The starting design is a 78-residue minibinder that rests its second helix and the following loop against a ChrR-like cupin domain-containing protein from Pseudomonadota, at a site made mostly of loops.

Target sequence: MYTKTFHSNSIEWQPSGIDGVTFKTLDGDMTTGKSVVVYHFDAGSVVPAHSHTHSDELGYVLDGDFIEGGVAYHAGSVFAAPAGTVHGEHRTNTGCTVMFVLSDTLDFVTA

Starting design: GVERFEEIVEEAEKILEELKEKPSEKELKKLRDSLLLTQMQVMVNFIEKEGVPEEDVKRARKILDRMDKILAEVKKLQ

In silico complex, binder last:
Amino acid sequence: MYTKTFHSNSIEWQPSGIDGVTFKTLDGDMTTGKSVVVYHFDAGSVVPAHSHTHSDELGYVLDGDFIEGGVAYHAGSVFAAPAGTVHGEHRTNTGCTVMFVLSDTLDFVTA
Amino acid sequence: GVERFEEIVEEAEKILEELKEKPSEKELKKLRDSLLLTQMQVMVNFIEKEGVPEEDVKRARKILDRMDKILAEVKKLQ
């Protein structure tokens, strides 16, 4: 028996602190440990270059174009990086939605 | 705690005043990027996290307001 079942639309989008960037947590708690989160990026939004101190990261583009370091990843794309990897700026031309599987707490360290 | 972020914002306000006198596109971008990432940290640590004392939440919201003001000023200088 599944211990957790719900439609993702039942979870409200939360502000990330950057205009046009929102998120919701599907499982776990990114403030205390491992989690699965979904980020939505409005068209034209930018997240500066950064790294994550603790968490390995797997990303799965659910919709749109996720542009990192000048490389575009479209719906269906999967990428992964260990903790400490420096990410280039995140951009999107059309808007995008990306699911992230995080192994540990999420932080944002300036690159 | 929240005091660390208050210190970051105070320093950012000082840097903004220097940039009003001697604008630098590189330094304006650096300030903008630092504050955007700081906003994300404040949201995670104080707004989204459960069990944060109400006093700290109030201080964090003030920090967010102050950072929004700095970002608006940076945009004017660009």

Binder Leu36, Leu37, Met40 and Met43 form a nonpolar strip over target Pro15, Ile18, Pro48, Phe108 and their neighbours. At one end, binder Lys29 and Arg32 form salt bridges with target Glu89; at the other, the binder loop reaches target Gln14, Phe23 and Thr31. All structures and binding effects here are computed, and none was measured. Each mutant is a variant of the parent, the best binder design so far, and is compared with it.

D33L is predicted to impair binding severely. Binder Asp33 lies against target Pro48, near the like charge of target Glu89. Although leucine removes that apparent repulsion, the mutant has no reliable modelled pose, a result the contacts do not explain.

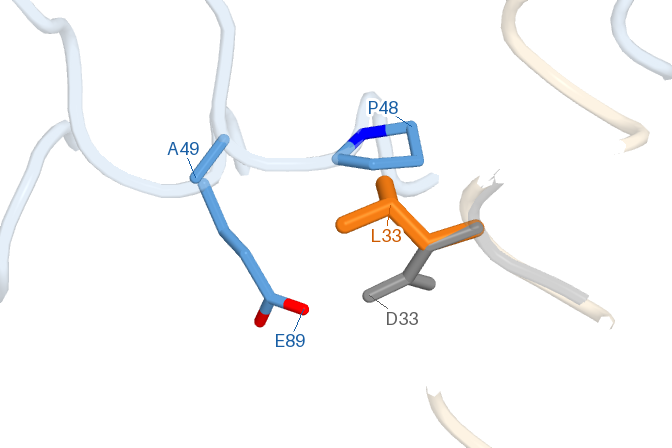
D33L overlaid on the parent's pose, with the old side chain gray, the new one orange, and target Pro48, Ala49 and Glu89 blue. Dashes in these pictures mark polar contacts in a single prediction; the discussion ignores those that don't recur across predictions.

Q39K is predicted to improve binding and is carried forward. Binder Gln39 only rests against target Gly17, whereas lysine also donates a hydrogen bond to its backbone. The longer side chain probably reaches the carbonyl more easily.

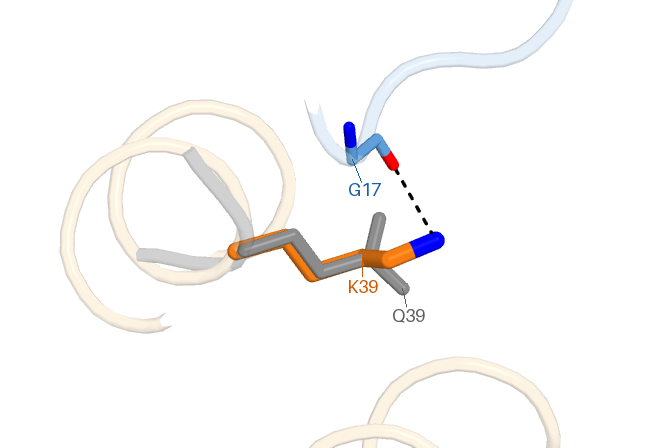
Q39K beside target Gly17.

With K39L, predicted binding is greatly impaired, and the binder cannot be placed with confidence. A leucine side chain cannot hydrogen-bond to target Gly17, which suggests that this position needs a long polar residue.

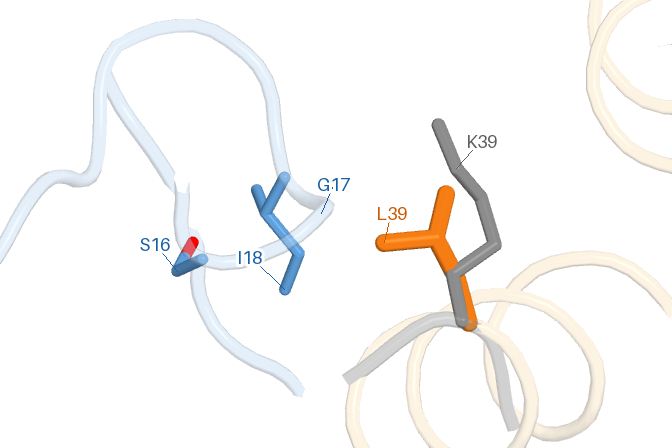
K39L overlaid on the parent's pose, near target Ser16, Gly17 and Ile18.

L36I is expected to impair binding sharply. Isoleucine touches target Ile18 and Pro48 just as leucine does. Its branch next to the backbone may fit the helix or this surface less well.

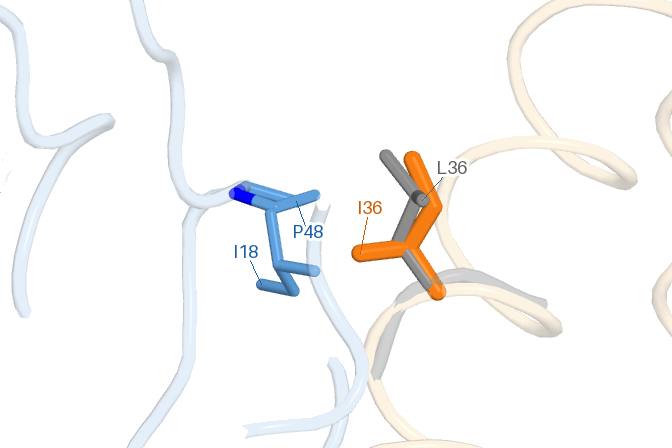
L36I with target Ile18 and Pro48.

E48T brings a large predicted improvement in binding and joins the parent. In the binder loop, Glu48 contacted target Phe23, while Thr48 contacts target Gln14 and Pro15 as well. Binder Val44 also gains contact with target Met30, and binder Lys49 a hydrogen bond to target Thr31. A small, uncharged polar residue may let the loop settle closer to the aromatic ring.

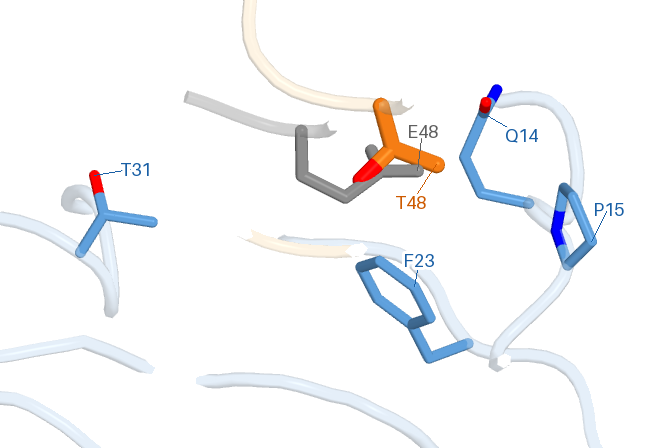
E48T among target Gln14, Pro15, Phe23 and Thr31.

S34T leaves predicted binding essentially unchanged, so serine stays. Both side chains only graze target Thr110, apparently giving the added methyl group little to do.

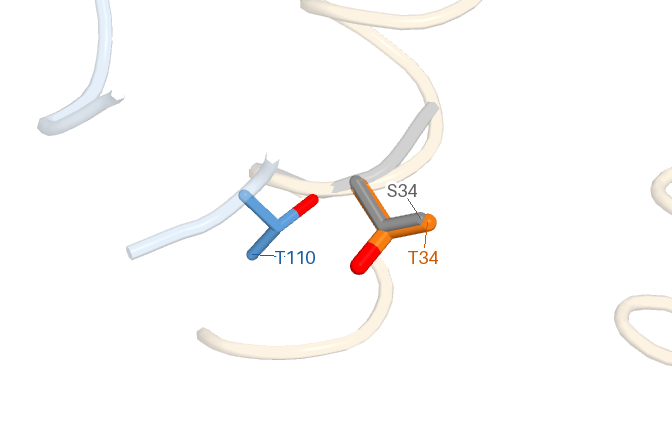
S34T near target Thr110.

Together, M40I and T48V are predicted to impair binding strongly. Binder Ile40 keeps methionine's contacts with target Ile18 and Phe108 but loses target Ser16. Binder Val48 keeps threonine's partners without its hydroxyl, and binder Lys49 gains a salt bridge with target Asp29. Shorter reach or lost polarity could be responsible, but the edits cannot be separated.

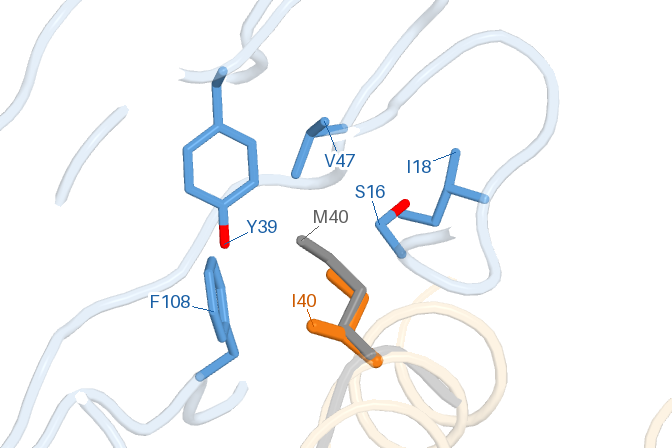
M40I with target Ser16, Ile18, Tyr39, Val47 and Phe108.

For D33I, the prediction is severely impaired binding. No dependable pose emerges once the aspartate beside target Pro48 is gone. As with leucine, a nonpolar replacement seems to cost more than any relief of repulsion with target Glu89 returns.

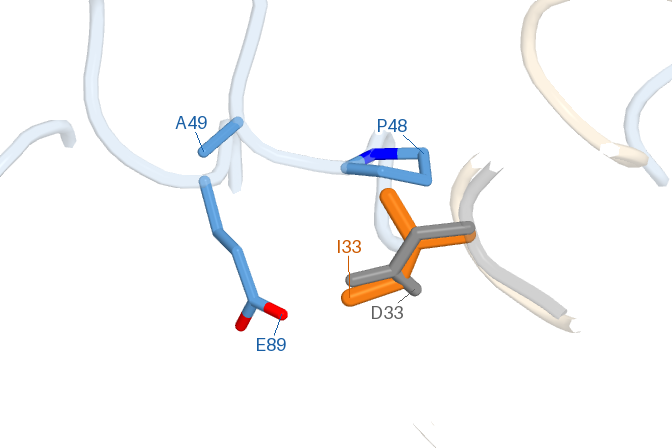
D33I overlaid on the parent's pose, near target Pro48, Ala49 and Glu89.

Combining L37Y with K49S is predicted to impair binding greatly, leaving the pose uncertain. In the parent, Leu37 fits against target Pro48, His50, Phe108 and Thr110, and binder Lys49 hydrogen-bonds to target Thr31. Tyrosine may be too bulky, serine too short, or both.

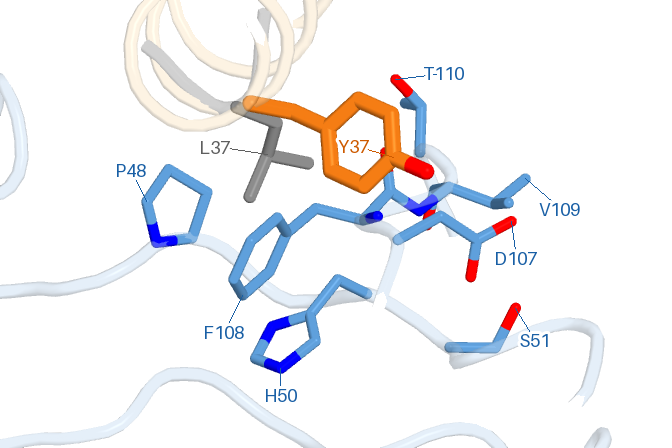
L37Y overlaid on the parent's pose, among target residues including Pro48, His50, Phe108 and Thr110.

M40Y impairs predicted binding. Tyrosine retains methionine's contacts with target Ser16, Ile18 and Phe108, reaches target Phe23, and hydrogen-bonds to target Tyr39. However, binder Leu36 loses contact with target Ile18, so the rigid ring may make its gains at the expense of neighbouring packing.

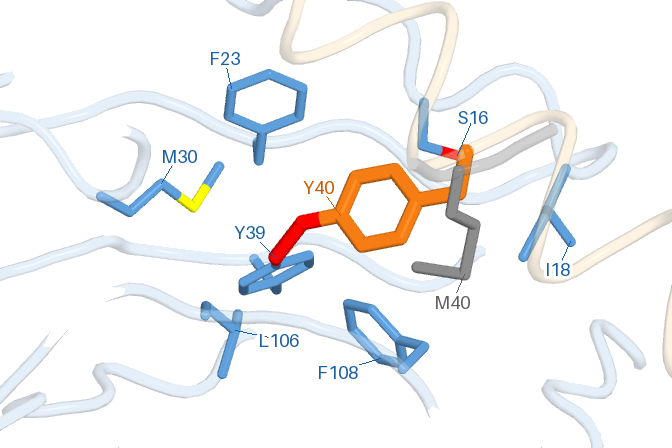
M40Y among target residues including Ser16, Ile18, Phe23, Tyr39 and Phe108.

L36W is predicted to impair binding. Tryptophan keeps leucine's contacts with target Ile18 and Pro48 and adds target Val46. Taken with L36I, this suggests that leucine's shape matters more here than the amount of nonpolar surface.

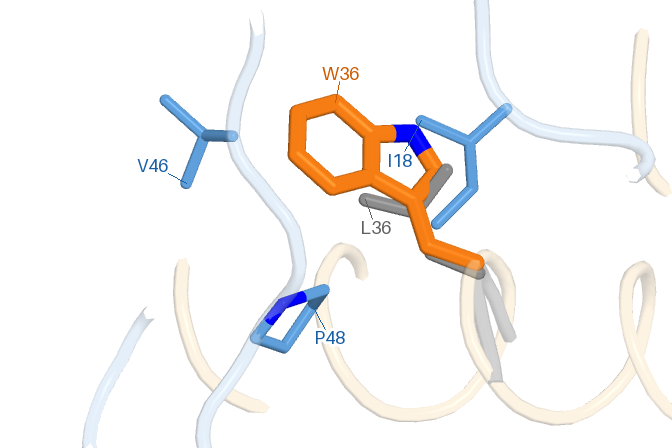
L36W with target Ile18, Val46 and Pro48.

M43L produces a large impairment in computed binding. Both residues lie along target Pro15, Ser16 and Gly17, so the contacts offer no explanation. Flexible, unbranched methionine may simply follow this loop more closely.

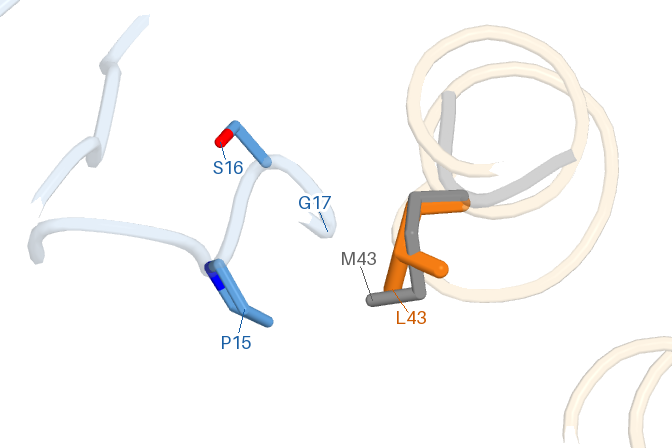
M43L beside target Pro15, Ser16 and Gly17.

D33M is expected to impair binding heavily, and the complex is not confidently modelled. Methionine's flexibility does not rescue the position beside target Pro48. The common problem at binder position 33 is therefore more likely the loss of a short, charged side chain than the branching of its replacement.

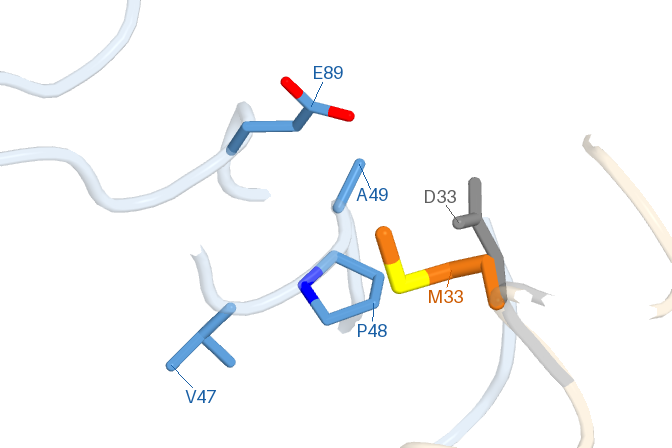
D33M overlaid on the parent's pose, near target Val47, Pro48, Ala49 and Glu89.

The mutant carrying T48I and K49S is predicted to impair binding severely. Binder Ile48 keeps target Phe23 but trades target Gln14 and Pro15 for Thr31. Binder Ser49 touches target Thr31 without lysine's hydrogen bond, and binder Val44 loses target Met30. The contacts that arrived with E48T are thus undone, though neither edit can be blamed alone.

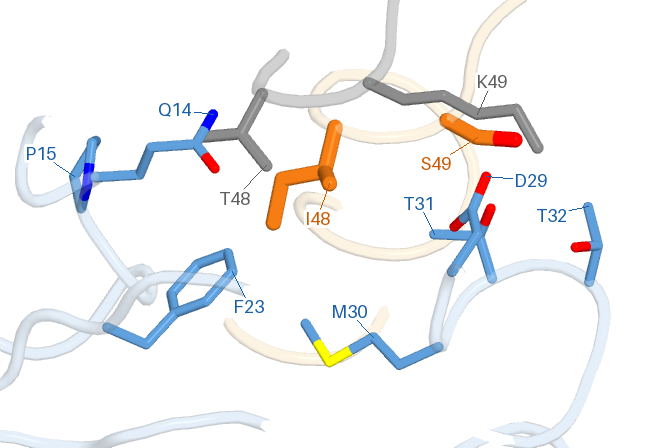
T48I and K49S with target residues including Gln14, Pro15, Phe23, Met30 and Thr31.

Q41N with V44M is predicted to improve binding, and both edits are kept. Binder Asn41 preserves glutamine's hydrogen bond to the backbone of target Phe108, and leans on that residue instead of target Asp107. Binder Val44 touched target Phe23 and Met30, whereas Met44 meets target Met30, Leu106 and Phe108. Binder Lys49 also gains a salt bridge with target Asp29. Methionine may fill the nonpolar patch better, but each edit's share is unknown.

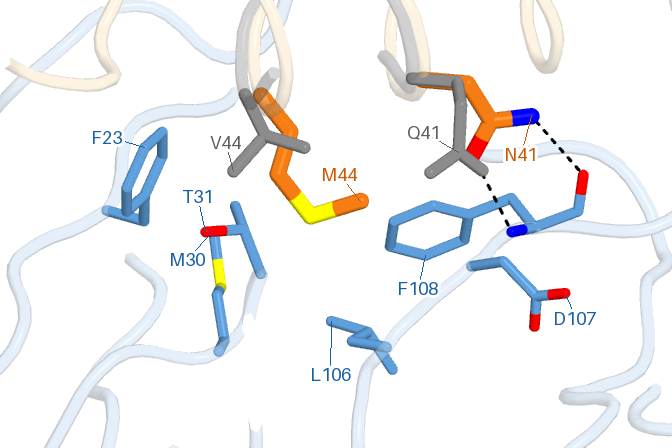
Q41N and V44M with target Phe23, Met30, Thr31, Leu106, Asp107 and Phe108.

Pairing M40R with M43R greatly impairs predicted binding and yields no trustworthy pose. The parent's Met40 contacts target Ile18 and Phe108, and its Met43 contacts target Pro15 and Ser16. Burying charge against this largely nonpolar surface is probably costly at one or both positions.

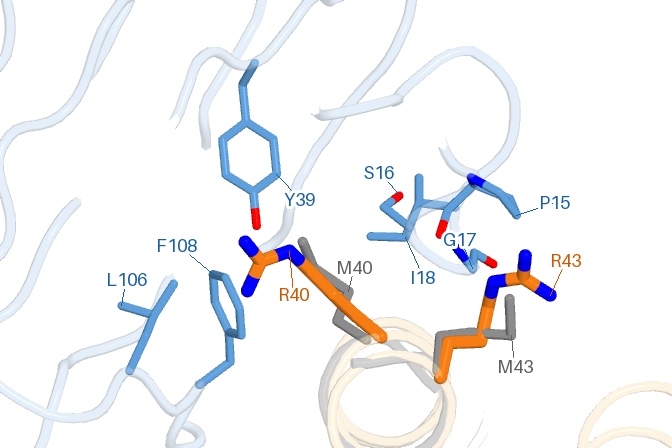
M40R and M43R overlaid on the parent's pose, near target residues including Pro15, Ser16, Ile18 and Phe108.

M40R with M44Y is predicted to impair binding severely, with the binder's placement unresolved. Both of the parent's methionines touch target Phe108. Arginine's charge may again be at fault, although tyrosine could also crowd the patch around target Met30.

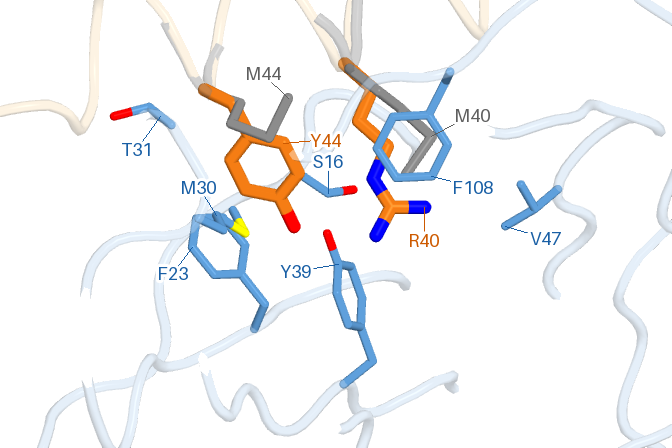
M40R and M44Y overlaid on the parent's pose, near target residues including Phe23, Met30, Tyr39 and Phe108.

The best design of the series carries Q39K, Q41N, V44M and E48T. Its modelled interface is confident, and its predicted binding is greatly improved over the start.

Final design: GVERFEEIVEEAEKILEELKEKPSEKELKKLRDSLLLTKMNVMMNFITKEGVPEEDVKRARKILDRMDKILAEVKKLQ

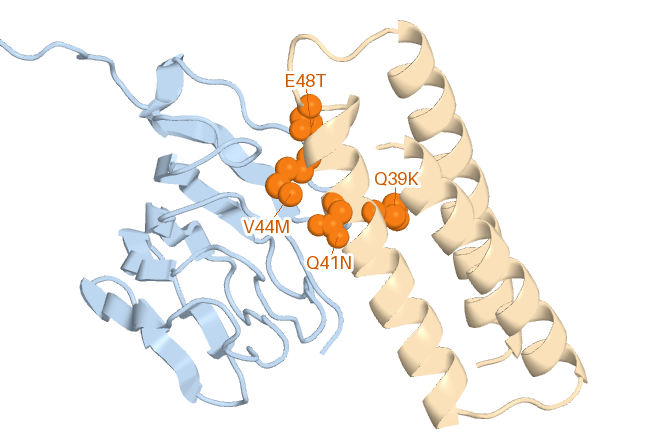
The final complex, with the target pale blue, the binder pale orange, and side chains that differ from the start as orange spheres.

Against this target, the predictions favor a closely fitted nonpolar core: binder Leu36 and Leu37 around target Pro48, binder Met40 against target Ile18 and Phe108, and binder Met43 along target Pro15 and Ser16. Binder Met44 and Asn41, assessed only as a pair, add to the packing around target Phe108. Around the core, the predictions favor binder Lys39 bonding to the backbone of target Gly17, a small polar Thr48 beside target Phe23, and binder Lys49 reaching target Asp29 and Thr31, although Lys49 was never changed alone. They also favor keeping binder Asp33 despite the nearby target Glu89, which binder Lys29 pairs with.

The predictions disfavor nonpolar replacements at binder positions 33 and 39, altered branching at 36 and 43, large aromatic rings at 36 and 40, and combinations that put arginine in the core. Extra contacts alone do not ensure better predicted binding.